Fitting a helical minibinder to a phage antitermination Q family protein

The surface that the binder covered was a basic patch of helix and loop on a phage antitermination Q family protein from Pseudogulbenkiania sp. Arginines lay there alongside a glutamine, an alanine and a phenylalanine.

Target sequence: MMMLNDFAGFPVQDRFVSLDGALEKWGGWARGRCGPRYYQCRGLESRYRSGDAKAEAVAAIGAGVPDYVGLEIERVIATLPVWQRDLLVLHYVKRLRKAQITRALAVRFSDFEGHLKQAAHMADNRLLRAGVDIVLKLVL

Starting sequence of the 72-residue binder: MSEEKKKFFKEIEDDFEELEEIIENKLDSIRDKLDDSGKLNKKNRKRLKAIGDFWDSFYDGFLDSLEKELNQ

Co-folded model of the target and the binder:
Amino acid sequence: MMMLNDFAGFPVQDRFVSLDGALEKWGGWARGRCGPRYYQCRGLESRYRSGDAKAEAVAAIGAGVPDYVGLEIERVIATLPVWQRDLLVLHYVKRLRKAQITRALAVRFSDFEGHLKQAAHMADNRLLRAGVDIVLKLVL
Amino acid sequence: MSEEKKKFFKEIEDDFEELEEIIENKLDSIRDKLDDSGKLNKKNRKRLKAIGDFWDSFYDGFLDSLEKELNQ
């Protein structure tokens, strides 16, 4: 379906691109701080990836996230249905590959992107209702 | 790691990503066929899972080792 009218002249998928970026920054922040451990993770963690390049990428992604923003994201994600919370944590915080995540959550590999977008929008909507626009605060 | 080595690593990583997509889609297809024939029993689910687990370990292990080698 083609959307002829989008918000502010942008396609609807443009918010997800920015939302994805905001959640990546949250993931970087969470890896370096006290994040809730509210999911089951199967397989190897991204921390087994060696080398200075990985450590540098993690630090750069999380730079500039204020603690109060990170904590609010954590609070809101904890209110999601468990499988959506796990999906966001596995993807953005633990940096598991799509294949590892779909296997751990018992969903089809081809459905990953749809599930990710749904979970991200659920978190975004709850944050917006709480008065926090993470796209504005972390991306723009 | 030099920009030349980063590009080389990225090329290998991209090839692994393509191979992973093929493998995962085929595993889904095999699972569907077994299910349709009534043969997706516990034993066959375990066998298919073992293939995926092996691939995960190989993927991560190979790329981690290559990255370490390029950082020397």

None of these binders was made or assayed, and all structures and outcomes were computed.

In the starting model, the binder's first helix set E20 against target R97 and A99, E21 against target F109, and E24 against target A99, R103 and F109. Farther along, binder D28 and D32 met target R108. From the second helix, binder D56, Y59 and D60 gathered around target R97, and the aspartates also reached target Q100. Each variant was compared with the baseline, the best design up to that point.

The swap G52A, in the binder's second helix, was computed to be unfavorable. Glycine had only grazed target R103, and alanine did the same. Alanine usually suits a helix better than glycine, and the contacts did not explain the loss. The starting design remained the baseline.

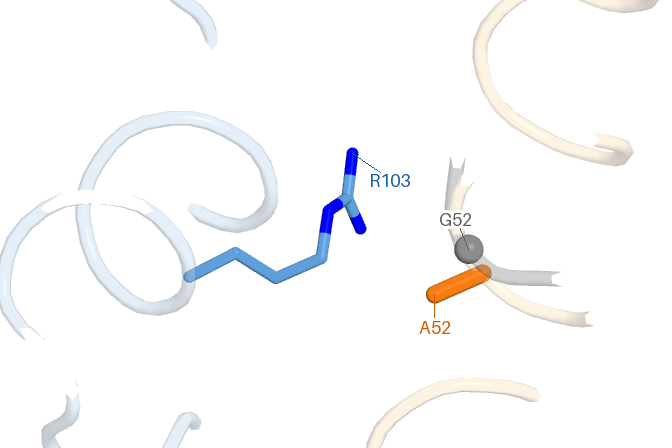
G52A beside target R103, with the old side chain in gray, the new one in orange and the target's residues in blue. Here and below, any dashes link polar atoms that lie close in one sampled model; some don't hold up in repeat predictions, and the text doesn't count them.

Together, D28E and D60E gave a predicted gain. Each kept a negative charge and lengthened the side chain by a methylene group. Binder D28 had rested against target R108 and hydrogen-bonded to the backbone of target F109. E28 kept these contacts, formed a salt bridge with R108, and hydrogen-bonded to both the backbone and side chain of target S110. Binder E60 repeated the aspartate's salt bridge with target R97 and hydrogen bond to target Q100. Elsewhere, binder N25 settled against target F109, while binder D56 lost a salt bridge with target R103. The added reach at position 28 was a plausible cause of the gain, although neither swap was tried alone. Both entered the baseline.

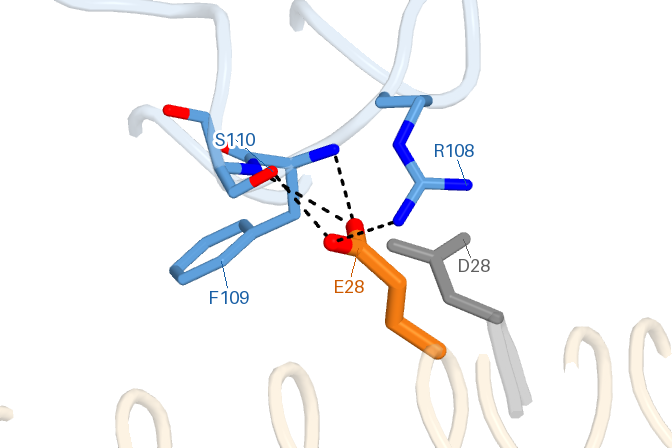
D28E with target R108, F109 and S110.

Combining E28F with L63I was predicted to be severely damaging. The binder could no longer be placed reliably on the target, so its new contacts were unknown. Binder L63, in the second helix, had merely brushed target R49, whereas phenylalanine at position 28 could supply neither glutamate's charge nor its hydrogen bonds. That made E28F the likelier cause, without proving it. Neither swap was kept.

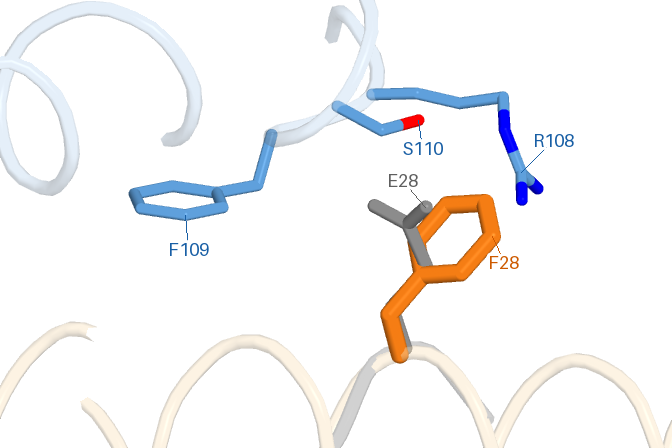
E28F with target R108, F109 and S110, the variant laid onto the earlier design's pose.

E60L alone brought a large predicted loss. The binder's glutamate had engaged target R97 and Q100, while leucine lay against target S46 instead. Binder D56 recovered its salt bridge with target R103, but this apparently could not make up for the missing carboxylate at position 60. The baseline kept E60.

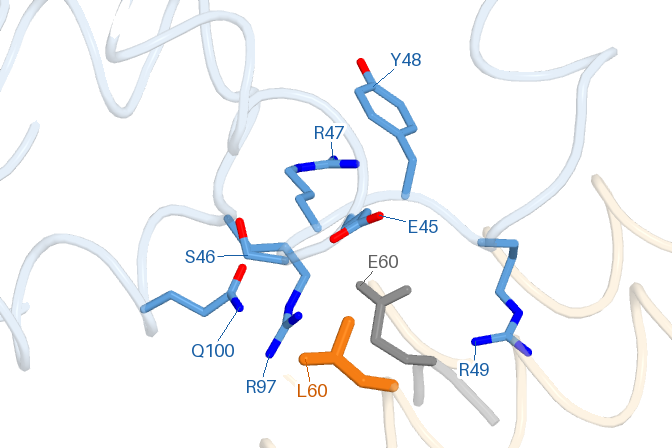
E60L with target E45, S46, R47, Y48, R49, R97 and Q100.

A variant carrying E20Q, E28Q and L63W was computed to be strongly unfavorable, and it yielded no dependable binding arrangement. Glutamine is about the size of glutamate and can hydrogen-bond, but it lacks the charge that binder E20 had offered target R97 and binder E28 had offered target R108. Lost attraction was a reasonable explanation, though the bulky tryptophan at position 63 may also have interfered. The baseline stood.

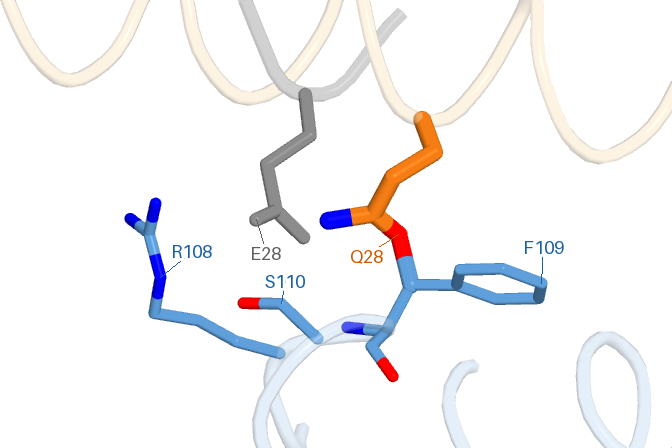
E28Q with target R108, F109 and S110.

For E28L, the prediction was a large loss. Again the binder's position on the target was uncertain, but this time a single swap was responsible. Leucine has a hydrocarbon side chain with no way to pair with target R108 or accept hydrogen bonds from target F109 and S110. This suggested that the site depended on the carboxylate, and E28 stayed.

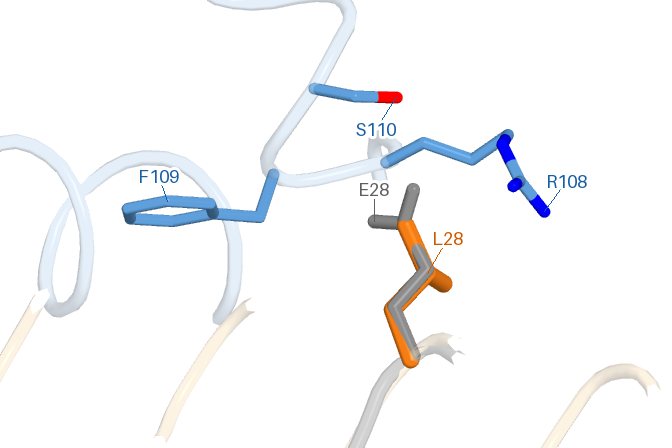
E28L with target R108, F109 and S110, the variant superimposed on the earlier design's pose.

The neighboring first-helix swaps E20A and E21Q were predicted to be highly damaging. Binder A20 scarcely reached target R97, the glutamate's salt-bridge partner. Binder E21 had paired with target K98 and leaned on target F109, whereas Q21 lay against R97. The binder shifted, and its E24 left target A99, R103 and F109 to pair with R97, as did its E17. The original glutamates may have held the helix in register, but their separate roles were unresolved. Both were retained.

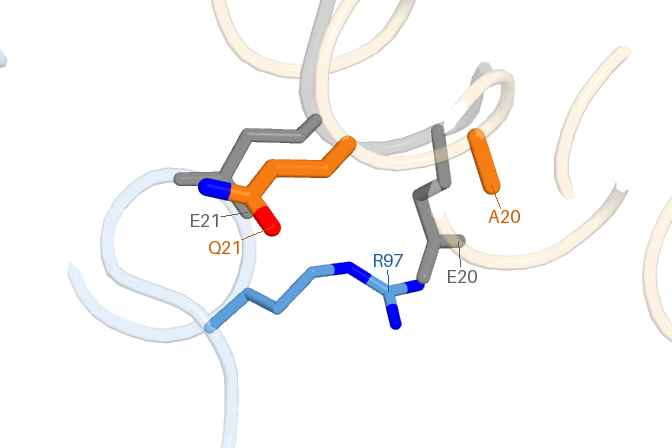
E20A and E21Q with target R97, the old binder laid onto the new pose.

D64Y, late in the second helix, was predicted to be tolerated, with no clear gain or loss. The aspartate's salt bridge with target R49 disappeared, the tyrosine found no lasting partner, and the binder moved on the surface. That salt bridge therefore seemed dispensable, as exposed ion pairs often are. The baseline kept D64.

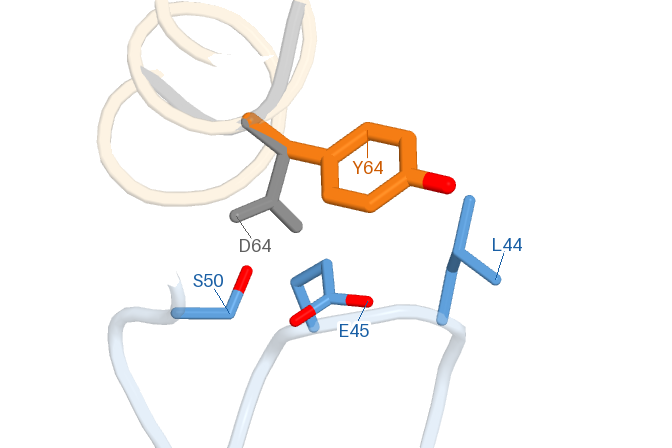
D64Y with target L44, E45 and S50, the old binder superimposed on the new pose.

The combination of F9Y, E17D and G52A was computed to be favorable. In the binder's first helix, F9 had grazed target R49 and Y9 made no persistent contact, while D17 gained a faint contact with target R97 that E17 had lacked. Binder A52 still only skimmed target R103, although binder D56 regained its salt bridge with that arginine. These small changes did not clearly explain the gain. G52A had been unfavorable alone in the starting design, so either its effect depended on context or the other swaps outweighed it. All three were carried forward.

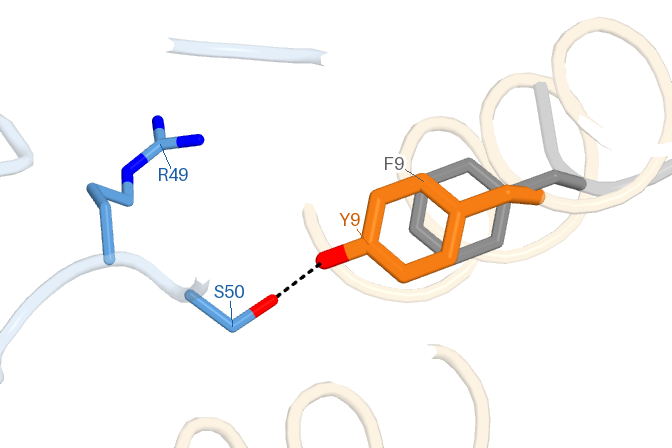
F9Y with target R49 and S50.

A large predicted loss followed the second-helix swaps D56F and E67W. Binder D56 had formed salt bridges with target R97 and R103 and a hydrogen bond to target Q100, whereas phenylalanine simply rested against Q100 and R103. At binder position 67, contact moved from target G51 to target R49. Removing an acid from between arginines probably cost more than the rings returned, though the tryptophan could have shared the blame. Both swaps were dropped.

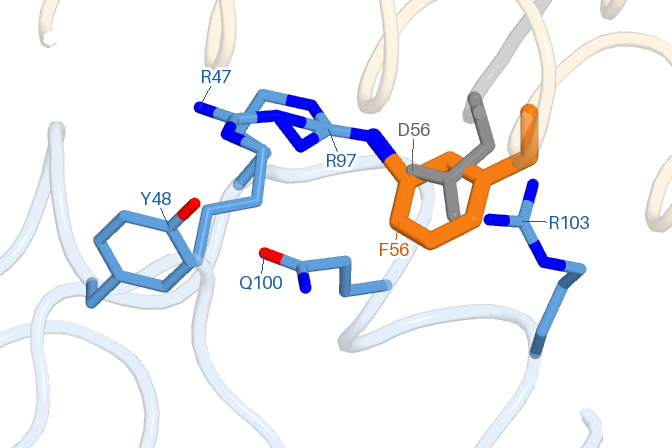
D56F with target R47, Y48, R97, Q100 and R103.

E24F, in the first helix, was predicted to be advantageous. In the baseline, binder E24 lay against the nonpolar target residues A99 and F109 and no longer had a salt bridge with target R103. Phenylalanine made close contact with all three. A ring plausibly suited this spot because it could cover a methyl group, another ring and part of an arginine without the cost of stripping water from a carboxylate. The binder also shifted, bringing its A52 against target R103. The predicted gain came even though binder D56 lost its salt bridge with R103 and binder K49 moved near that like charge. F24 joined the baseline.

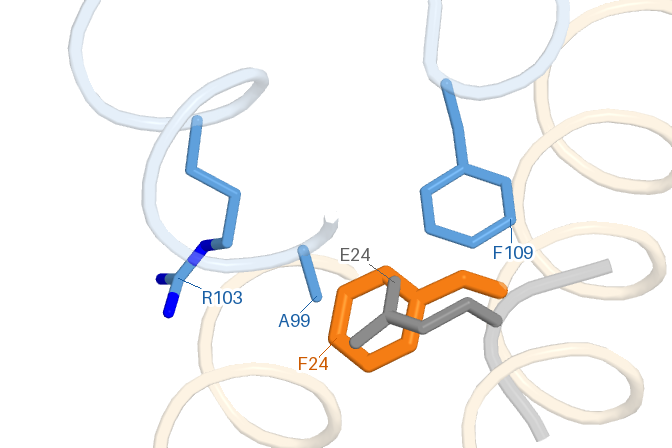
E24F with target A99, R103 and F109.

Pairing E20A with E60I was computed to be very unfavorable. Both glutamates had formed salt bridges with target R97. Binder A20 now only brushed target F109, and binder I60 hardly reached target Q100. Binder D56 also let go of R97 and Q100 and turned to target R103. New links to R97, a salt bridge from binder E13 and a hydrogen bond from binder Y59, appeared to be poor substitutes for the original acidic cluster. The baseline was unchanged.

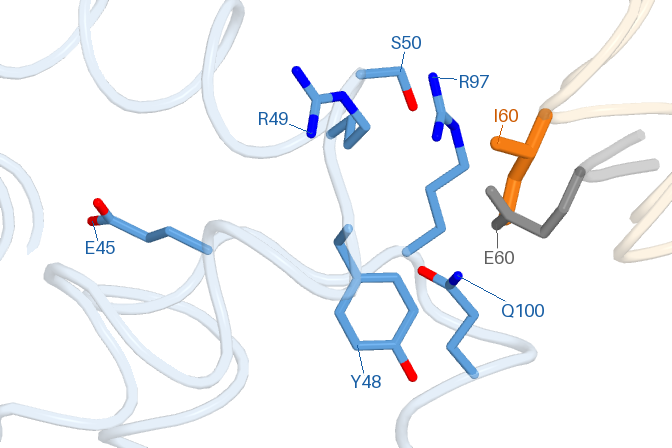
E60I with target E45, Y48, R49, S50, R97 and Q100.

The single swap F24I produced a large predicted loss. Isoleucine kept contact with target F109 but not with target A99 or R103. Binder E21 lost its salt bridge with target K98, and binder E28 came to rest on F109 while losing its hydrogen bonds to target S110. Hydrophobicity alone was evidently insufficient, perhaps because the shorter, branched side chain could not span the site as the flat ring had. F24 was kept.

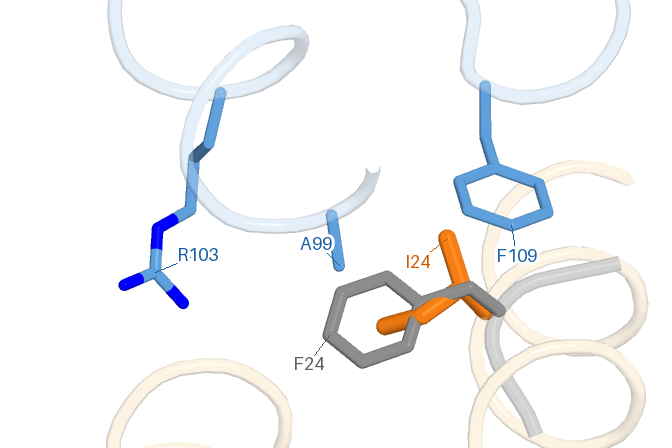
F24I with target A99, R103 and F109.

E13S was predicted to be neutral. Neither glutamate nor serine at this first-helix position held a steady contact with the target, which fitted the lack of an effect. The swap was not adopted.

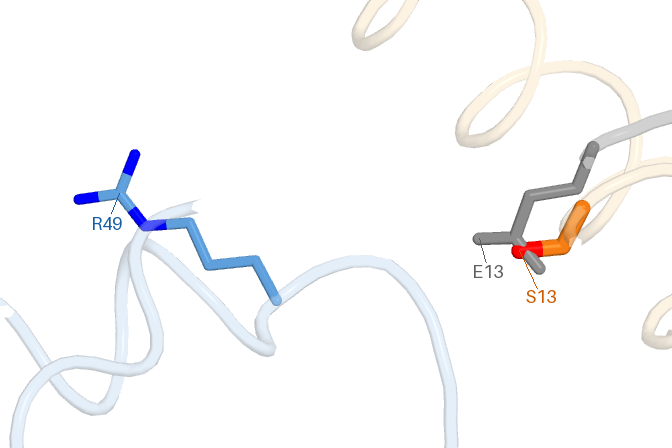
E13S with target R49.

Introducing A52Y, Y59W and E60W into the second helix was computed to be unfavorable. Binder Y52 still lay against target R103, and binder W59 against target R97. Binder W60, however, exchanged the glutamate's bonds with target R97 and Q100 for contact with target Y48, and binder D56 lost its hydrogen bond to Q100. The result agreed with a preference for an acid at position 60, although the contacts did not show why the loss was milder than with E60L. None of these swaps was retained.

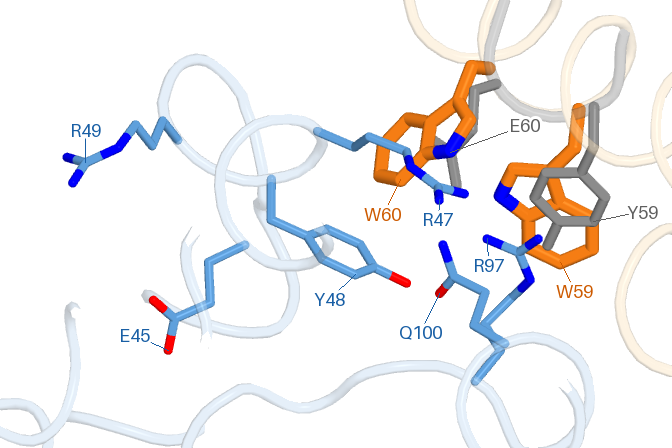
E60W and Y59W with target E45, R47, Y48, R49, R97 and Q100.

Y59Q led to a predicted loss. The binder's tyrosine had lain against target R97, which glutamine only just reached. The binder shifted, and its D56 lost the hydrogen bond to target Q100. An aromatic ring offers arginine a broad face to rest on, and here it may also have steadied the neighboring polar contacts. Y59 remained.

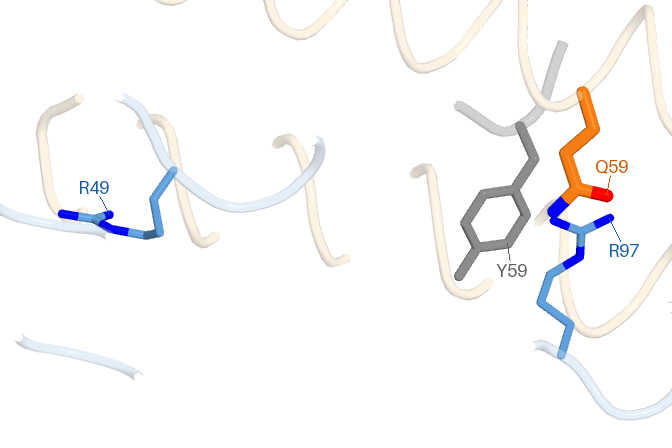
Y59Q with target R49 and R97.

Made together, F24I and E28L were predicted to be severely damaging, and no trustworthy model of the complex emerged. The binder gave up both the ring that had covered target A99, R103 and F109 and the carboxylate that had engaged target R108, F109 and S110. Each swap had already caused a large predicted loss alone, and neither rescued the other. The baseline held.

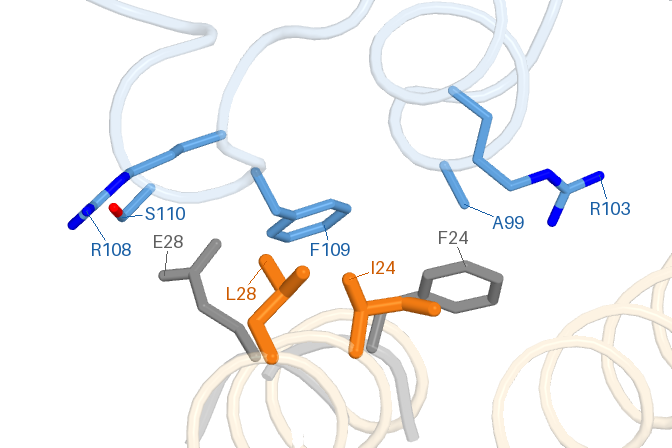
F24I and E28L with target A99, R103, R108, F109 and S110.

The best design overall thus carried F9Y, E17D, E24F, D28E, G52A and D60E. It represented a large predicted gain over the start, and its interface was modelled with confidence.

Final sequence: MSEEKKKFYKEIEDDFDELEEIIFNKLESIRDKLDDSGKLNKKNRKRLKAIADFWDSFYEGFLDSLEKELNQ

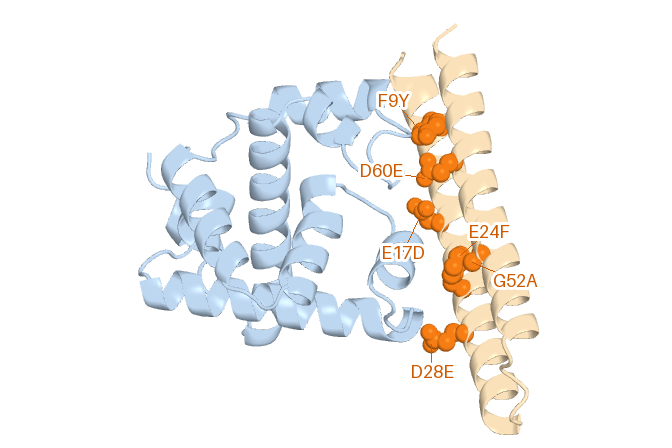
The whole final complex, with the target in pale blue, the binder in pale orange and the side chains that differ from the start as orange spheres.

The predictions favored an acidic binding face with aromatic rings at particular sites. On the binder's first helix, they favored phenylalanine at position 24, across target A99, R103 and F109, and glutamate at position 28, reaching target R108, F109 and S110. Around target R97, they favored acids at binder positions 20, 56 and 60, the latter two also bonding to target Q100, and tyrosine at position 59. Single swaps supported the choices at 24, 28, 59 and 60, while the evidence for 20 and 56 came only from combinations. Binder E21, D32 and D53 completed the modelled charge pairing with target K98, R108 and R103, respectively.

The changes to avoid, according to the predictions, were replacing the central acids with uncharged side chains and trading the rings for isoleucine at 24 or glutamine at 59. Binder positions 13 and 64 were more forgiving. Exchanging an acid for a ring was computed to help only at position 24, where the acid had faced nonpolar groups without a salt bridge.